Side-chain swaps in a minibinder for acyl carrier protein

The target was acyl carrier protein from Pseudomonas.

Target sequence: MDRFAIEKKVIRYVCELAGVEQIAKTDELFSSGRLTSLKALSLIQWMESTFSIAVEGRDISPDNLRSVEAVSRFIELKTSR

Starting binder sequence: SEEELRRLREEIRRVYEELRREFKRVRGKMSEMERGLVGLAYAAFGGHGESDSRERLEMLYNIAVEARDAVRRAMQ

Modelled complex:
Amino acid sequence: MDRFAIEKKVIRYVCELAGVEQIAKTDELFSSGRLTSLKALSLIQWMESTFSIAVEGRDISPDNLRSVEAVSRFIELKTSR
Amino acid sequence: SEEELRRLREEIRRVYEELRREFKRVRGKMSEMERGLVGLAYAAFGGHGESDSRERLEMLYNIAVEARDAVRRAMQ
Repeated sequence: MDRFAIEKKVIRYVCELAGVEQIAKTDELFSSGRLTSLKALSLIQWMESTFSIAVEGRDISPDNLRSVEAVSRFIELKTSR
Repeated sequence: SEEELRRLREEIRRVYEELRREFKRVRGKMSEMERGLVGLAYAAFGGHGESDSRERLEMLYNIAVEARDAVRRAMQ
């Protein structure tokens, strides 16, 4: 699945979680207060089921989760291996 | 600074130990979602160390505090 297809799915789900109609792919998801840690759990579970990947404890970091762009890059990397 | 990072790591450890101890008392009273948040905290802390960035440590701290707060609400 290419990066743009991944980003489209991530944007839709993140908007649903945050209760917004749209979000820029570089917007901060957690430091901005848009998502709580409980919603981080939901996002992680959705990523695992939707893309058939495993998210491990060391993957839980802003580098992988801070924005739609970061999440999409992480998913792409995990699915291409 | 290095001193601030050391204090943050110590605070994370303290909150994690409080979470573990207090969760045992109320696990059966918590919802599945709330227990999942505690599980997220456990997974995130299982591999943290001195090489972690400040930004990662801050994320771990917030997860731990939210999990502990959920536990403390269940203790009421």

All structures and binding outcomes here were computed, and none was measured in an experiment.

1. With E55H in place, predicted binding was far weaker than for the starting design. Glu55, on binder helix 3, had rested against target Pro62 and formed a salt bridge with target Arg66. The candidate could not be placed reliably on the target, perhaps because a mostly neutral histidine made a poor partner for arginine. The starting sequence remained the working design.

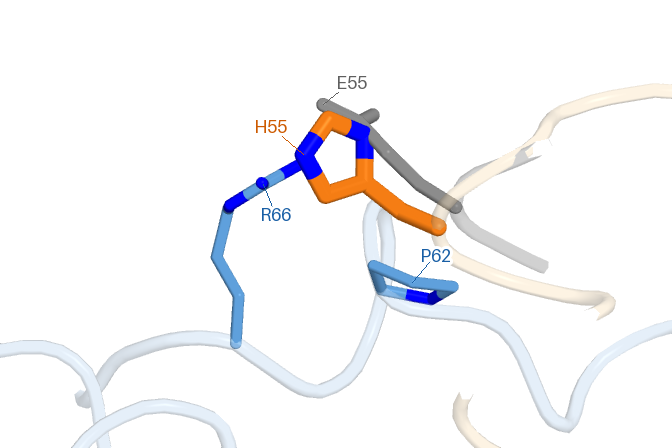
E55H is overlaid on the earlier pose, with the old side chain gray, the new one orange, and target Pro62 and Arg66 blue. These views use one predicted model apiece and draw its polar contacts as dashes; the text goes by what most predictions agree on, which may be fewer bonds.

2. Following A44Y, R56Y and M59V, the binder was predicted to bind far more weakly, and the swaps were dropped. Binder Ala44 had touched target Ile60, binder Arg56 had hydrogen-bonded to the target backbone, and binder Met59 had lain against target Phe30, Ile60, Ser61, Pro62 and Leu65. No dependable pose emerged. Valine may have been too short for that largely nonpolar patch, though either tyrosine could also have interfered.

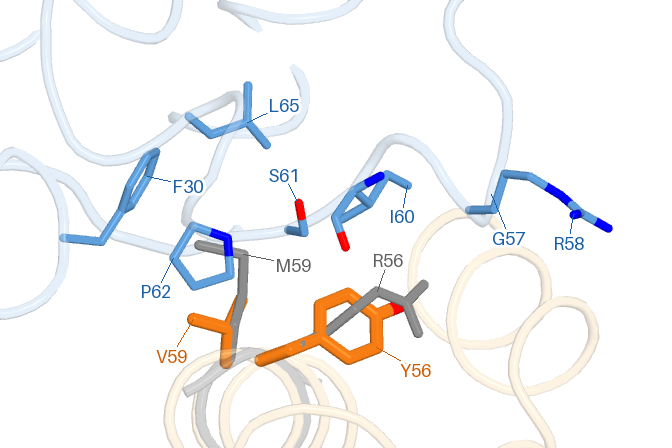
R56Y and M59V are overlaid on the earlier pose near target Phe30, Gly57, Ile60 and Pro62.

3. For L37Q, L40I and E66D, binding was expected to fall sharply. Binder Leu37 had contacted target Ser37 and Leu38, binder Leu40 had met target Leu41 and Ile60, and binder Glu66 had hydrogen-bonded to target Ser37. The candidate had no trustworthy placement and was set aside. Added polarity, altered branching and shorter reach were all possible causes.

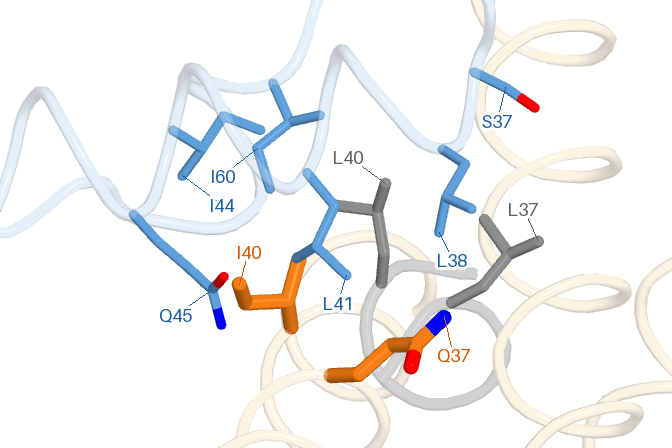
L40I and L37Q appear with target Ser37, Leu38, Leu41 and Ile60.

4. The binder with L37F and E55H fell far short of the working design in predicted binding and was discarded. Its position was uncertain, so it was unclear whether phenylalanine could take over leucine's contacts with target Ser37 and Leu38. Since E55H had been very damaging alone, little could be inferred about L37F.

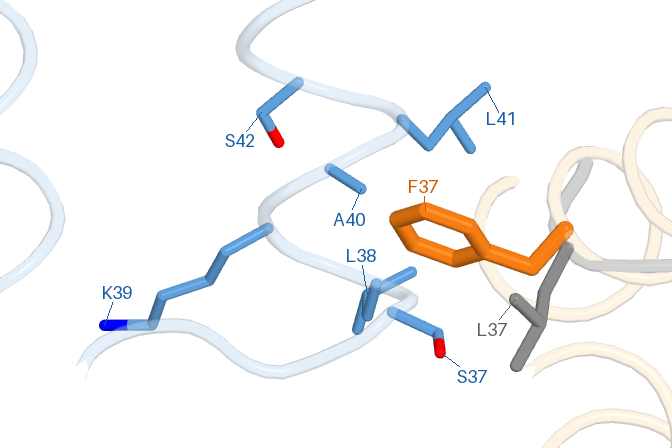
L37F is superimposed on the earlier pose beside target Ser37, Leu38 and Leu41.

5. With R56K in place, modelled binding was stronger than for the working design, and the swap was kept. Lysine preserved arginine's packing against target Ser61 and Pro62 but gave up its hydrogen bonds to the backbone of target Gly57 and Ile60. The contacts did not explain the gain, although a slimmer cation may have been easier to accommodate.

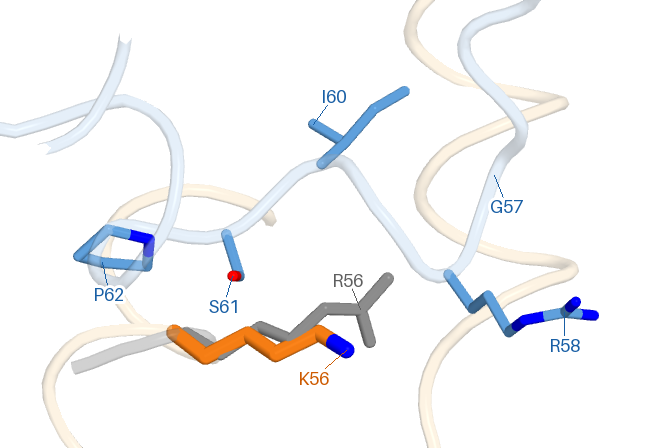
R56K is shown with target Gly57, Ile60, Ser61 and Pro62.

6. Following L40E, the candidate was predicted to bind much more weakly and was rejected. Leu40, on binder helix 2, had nestled against target Leu41 and Ile60, whereas glutamate yielded no convincing complex. Burying a carboxylate between hydrocarbon side chains strips away its water without supplying a polar partner, which probably accounted for the loss.

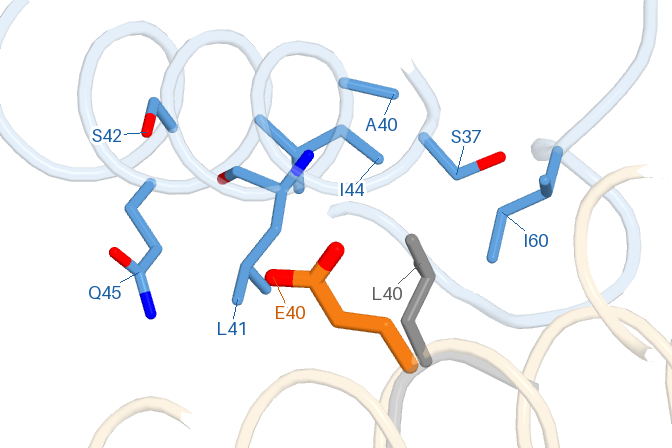
L40E is overlaid on the earlier pose among target Leu41, Ile44 and Ile60.

7. For M33Q, binding was expected to fall, so methionine stayed. Binder Met33 had leaned on target Leu38, while glutamine only grazed target Leu38, Leu41 and Ser42. Elsewhere, binder His48 gained hydrogen bonds to the backbone of target Arg58 and Ile60, but binder Met59 lost touch with target Phe30. The lost packing may have outweighed the new bonds.

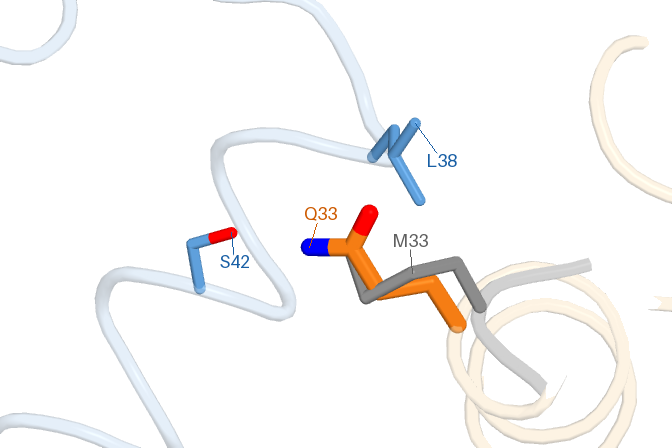
M33Q appears beside target Leu38 and Ser42.

8. The binder with G47A and M59F was predicted to outbind the working design, and both swaps were carried forward. Binder Ala47 settled against target Gly57 and Arg58, which glycine had hardly reached. Binder Phe59 met the same target residues as methionine, including Phe30, Pro62 and Leu65, with a broader, more rigid side chain. Binder His48 also gained packing against target Arg58 and hydrogen bonds to the backbone of target Arg58 and Ile60. A snugger fit was plausible, but neither swap could be credited alone.

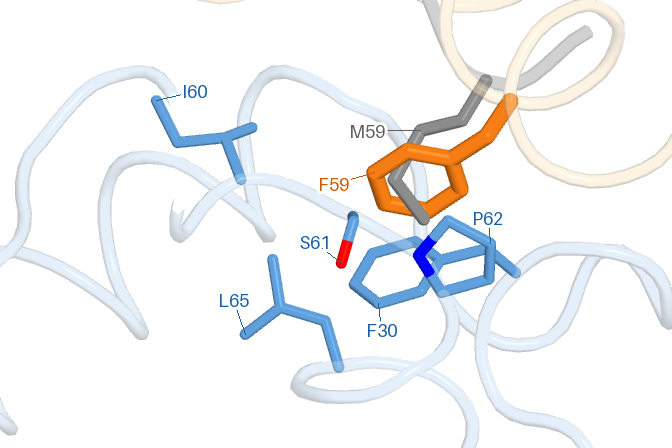
M59F is shown among target Phe30, Ile60, Ser61, Pro62 and Leu65.

9. With G36L in place, computed binding was weaker than for the working design, and glycine was retained. Binder Gly36 had only brushed target Leu41. Leucine made fuller contact there, but binder Ala44 lost its contact with target Ile60, suggesting that bulk at one point on helix 2 disturbed the fit farther along.

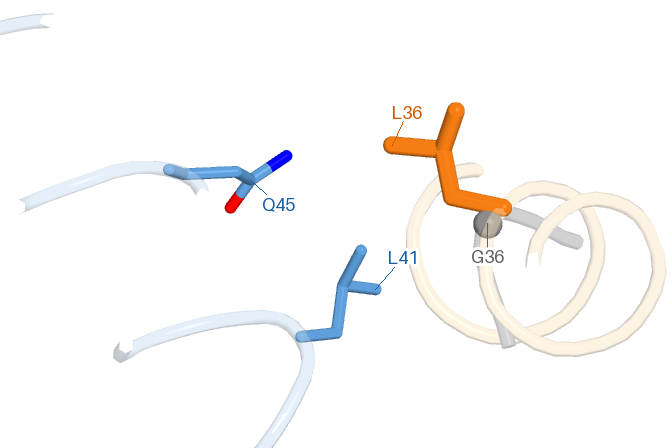
G36L appears with target Leu41 and Gln45.

10. Following F59Y and E66F, the candidate was predicted to bind far more weakly. It lacked a reliable pose and was dropped. Tyrosine added a hydroxyl to the ring that had faced target Phe30 and Leu65, while phenylalanine could not reproduce the hydrogen bonds from binder Glu66 to target Ser37. Either mismatch could have been responsible.

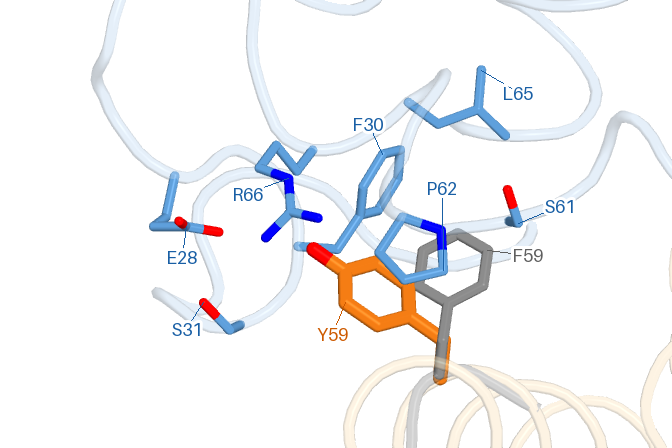
F59Y is superimposed on the earlier pose near target Phe30, Pro62 and Leu65.

11. For M33Q, now in a binder carrying Ala47 and Phe59, binding was expected to hold about level. This time glutamine maintained methionine's packing against target Leu38, which may explain why the earlier penalty disappeared. The effect of this swap apparently depended on the rest of the binder. The working design was unchanged.

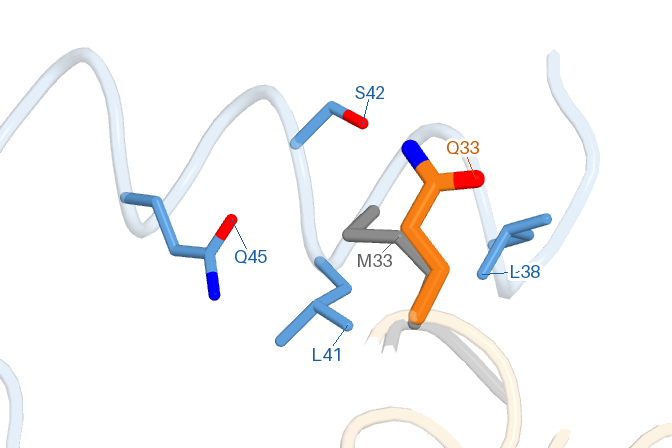
M33Q is shown with target Leu38, Leu41, Ser42 and Gln45.

12. The binder with A43K, A44D and E55Q underperformed the working design in predicted binding and was not kept. Binder Lys43 pressed against target Gly57 and Ile60, which alanine had only skimmed, and hydrogen-bonded to the backbone of target Val55. However, binder Asp44 put a charge against nonpolar target Ile60, and binder Gln55 replaced the salt bridge to target Arg66 with a hydrogen bond. Binder Lys56 also lost contact with target Pro62 and a salt bridge to target Asp63. Together these costs presumably exceeded any gain.

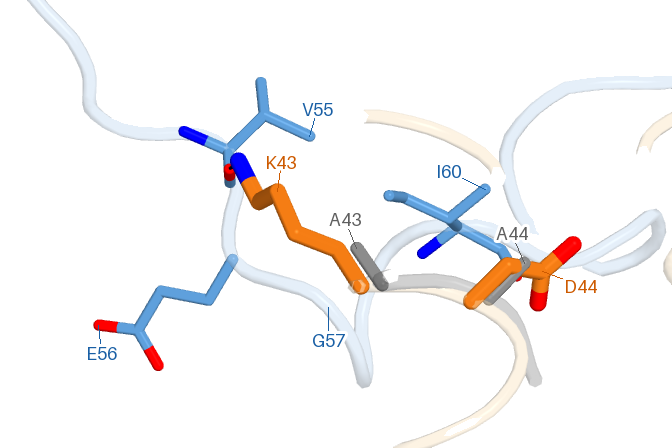
A43K and A44D appear beside target Val55, Glu56, Gly57 and Ile60.

13. With L40A, A47K and E55K in place, predicted binding was far weaker than for the working design, which was retained. The candidate sat differently on the target. Binder Ala40 touched target Leu41 and Ser42, where leucine had spanned target Leu41 and Ile60, and neither new lysine found a lasting partner. Lost hydrophobic bulk and repulsion from target Arg58 and Arg66 may each have contributed.

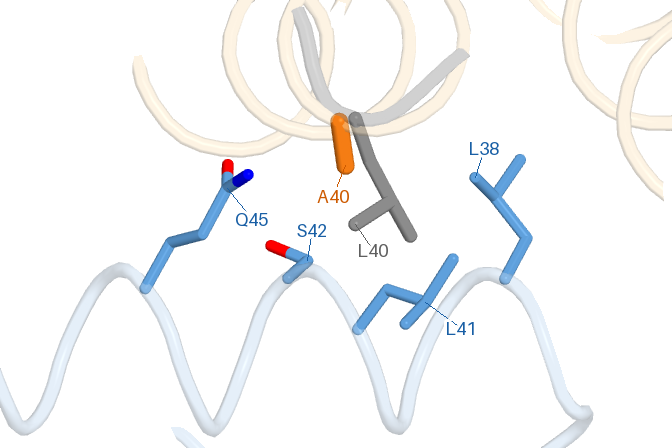
L40A is shown near target Leu38, Leu41 and Ser42, with the old binder laid onto the new pose.

14. Following L37I, A43T and F59Q, the binder was modelled as binding much more weakly and was set aside. No well-defined complex was found. Polar glutamine was probably a poor substitute for the ring of binder Phe59, but the beta-branched residues at binder positions 37 and 43 could also have strained helix 2.

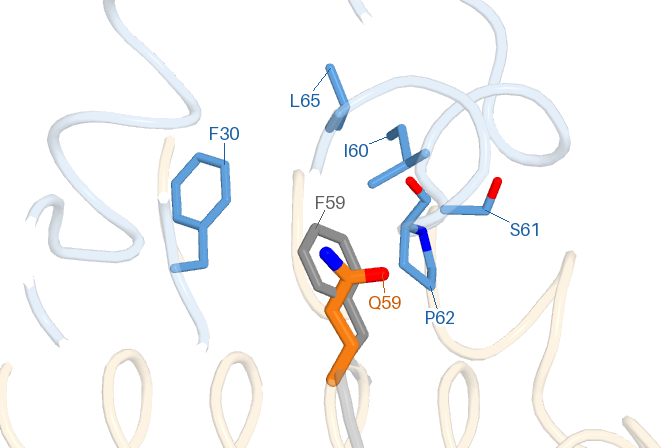
F59Q is overlaid on the earlier pose among target Phe30, Ile60, Pro62 and Leu65.

15. For G46D, binding was expected to stay about the same, and the swap was not adopted. Neither glycine nor aspartate at this position on binder helix 2 made persistent contact with the target, which probably explained why the added charge was tolerated.

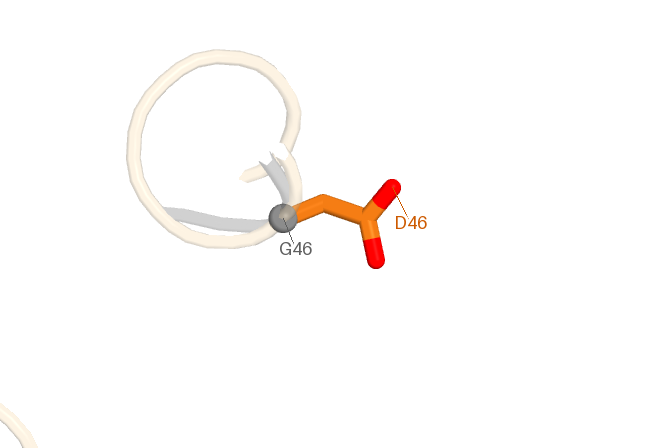
G46D is shown with no target residue near enough to draw.

16. The binder with F59L trailed the working design by a wide margin in predicted binding, so phenylalanine stayed. Leucine still met target Ser61 and Pro62 but no longer reached target Phe30, Ile60 or Leu65, and binder Lys56 lost its salt bridge to target Asp63. This single swap suggested that the site needed reach and shape as well as hydrophobicity.

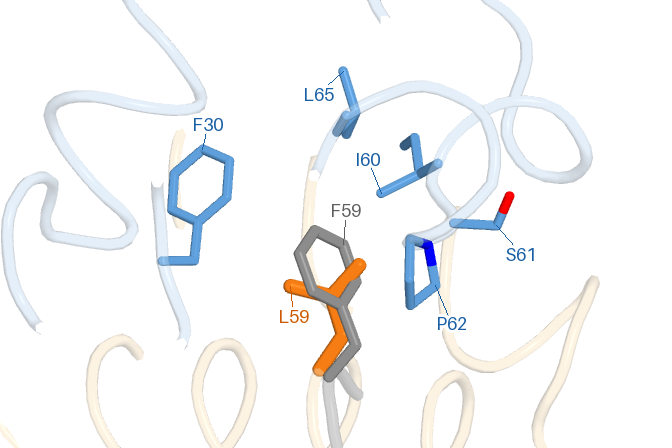
F59L appears with target Phe30, Ile60, Ser61, Pro62 and Leu65.

17. With F23Y, M33Q and A64L in place, predicted binding was stronger than for the working design, and all three were kept. Binder Gln33 exchanged methionine's packing against target Leu38 for a hydrogen bond to target Ser42. Binder positions 23 and 64 had no stable target contact before or after. Binder Glu55 no longer lay near the like-charged target Glu28, while binder Ile63 lost contact with target Ser37. Because M33Q alone had made little difference, one or both of the other swaps probably helped indirectly.

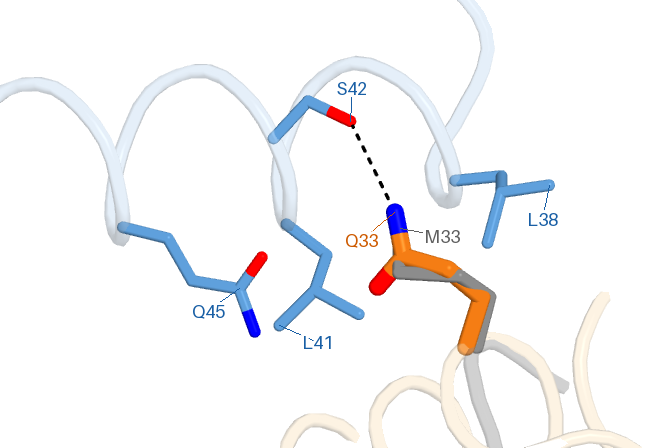
M33Q is drawn beside target Leu38, Leu41, Ser42 and Gln45.

18. Following Q33L, L40F and E66R, the candidate was predicted to bind far more weakly and was rejected. It could not be positioned with any certainty. Leucine could not keep the hydrogen bond to target Ser42, phenylalanine may have crowded target Leu41 and Ile60, and arginine reversed the charge that had faced target Thr36 and Ser37. Their separate effects were unresolved.

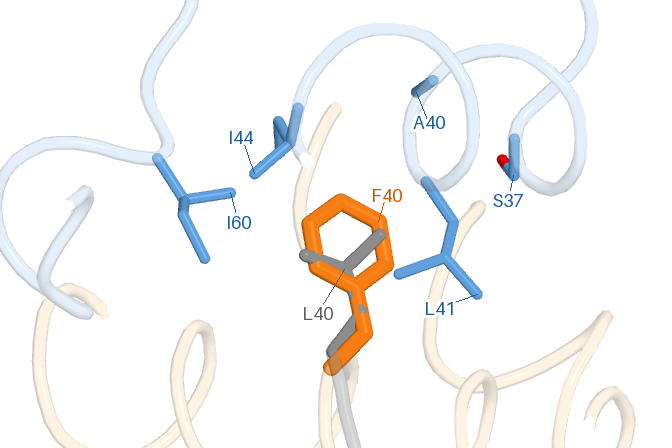
L40F is shown with target Leu41, Ile44 and Ile60.

Candidate 17 was the best design overall, with far stronger predicted binding than the start and a confidently modelled interface. It carried F23Y, M33Q, G47A, R56K, M59F and A64L.

Final binder sequence: SEEELRRLREEIRRVYEELRREYKRVRGKMSEQERGLVGLAYAAFGAHGESDSREKLEFLYNILVEARDAVRRAMQ

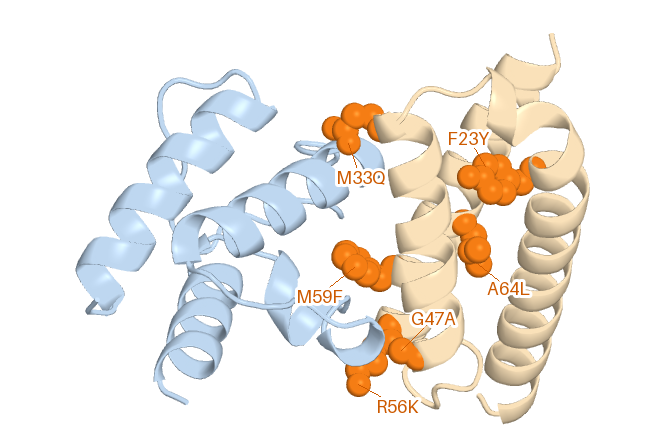
The final complex shows the target in pale blue and the binder in pale orange, with side chains that differ from the start as orange spheres.

For this target, the predictions favored a closely fitted nonpolar center on binder helices 2 and 3. Binder Phe59 covered target Phe30, Ile60, Ser61, Pro62 and Leu65, while binder Leu37 and Leu40 met target Leu38, Leu41 and Ile60. Small side chains suited the close approaches, with glycine at binder position 36 and alanine at 44 and 47.

Around that center, the favored binder supplied polar partners: Glu55 for target Arg66, Glu66 for target Ser37, and His48 for the backbone of target Gly57, Arg58 and Ile60. Lysine was preferred to arginine at binder position 56. Binder Gln33, facing target Ser42, was part of a gain only alongside binder Tyr23 and Leu64.

The clearest binder changes to avoid, each tested alone, were a negative charge at 40, histidine at 55, a bulky leucine at 36 and the smaller leucine in place of phenylalanine at 59. More polar residues at 59, charges at 44 or 47, and replacements at 37 or 66 also accompanied weaker predicted binding, but these were tried only in combination and remained less certain warnings.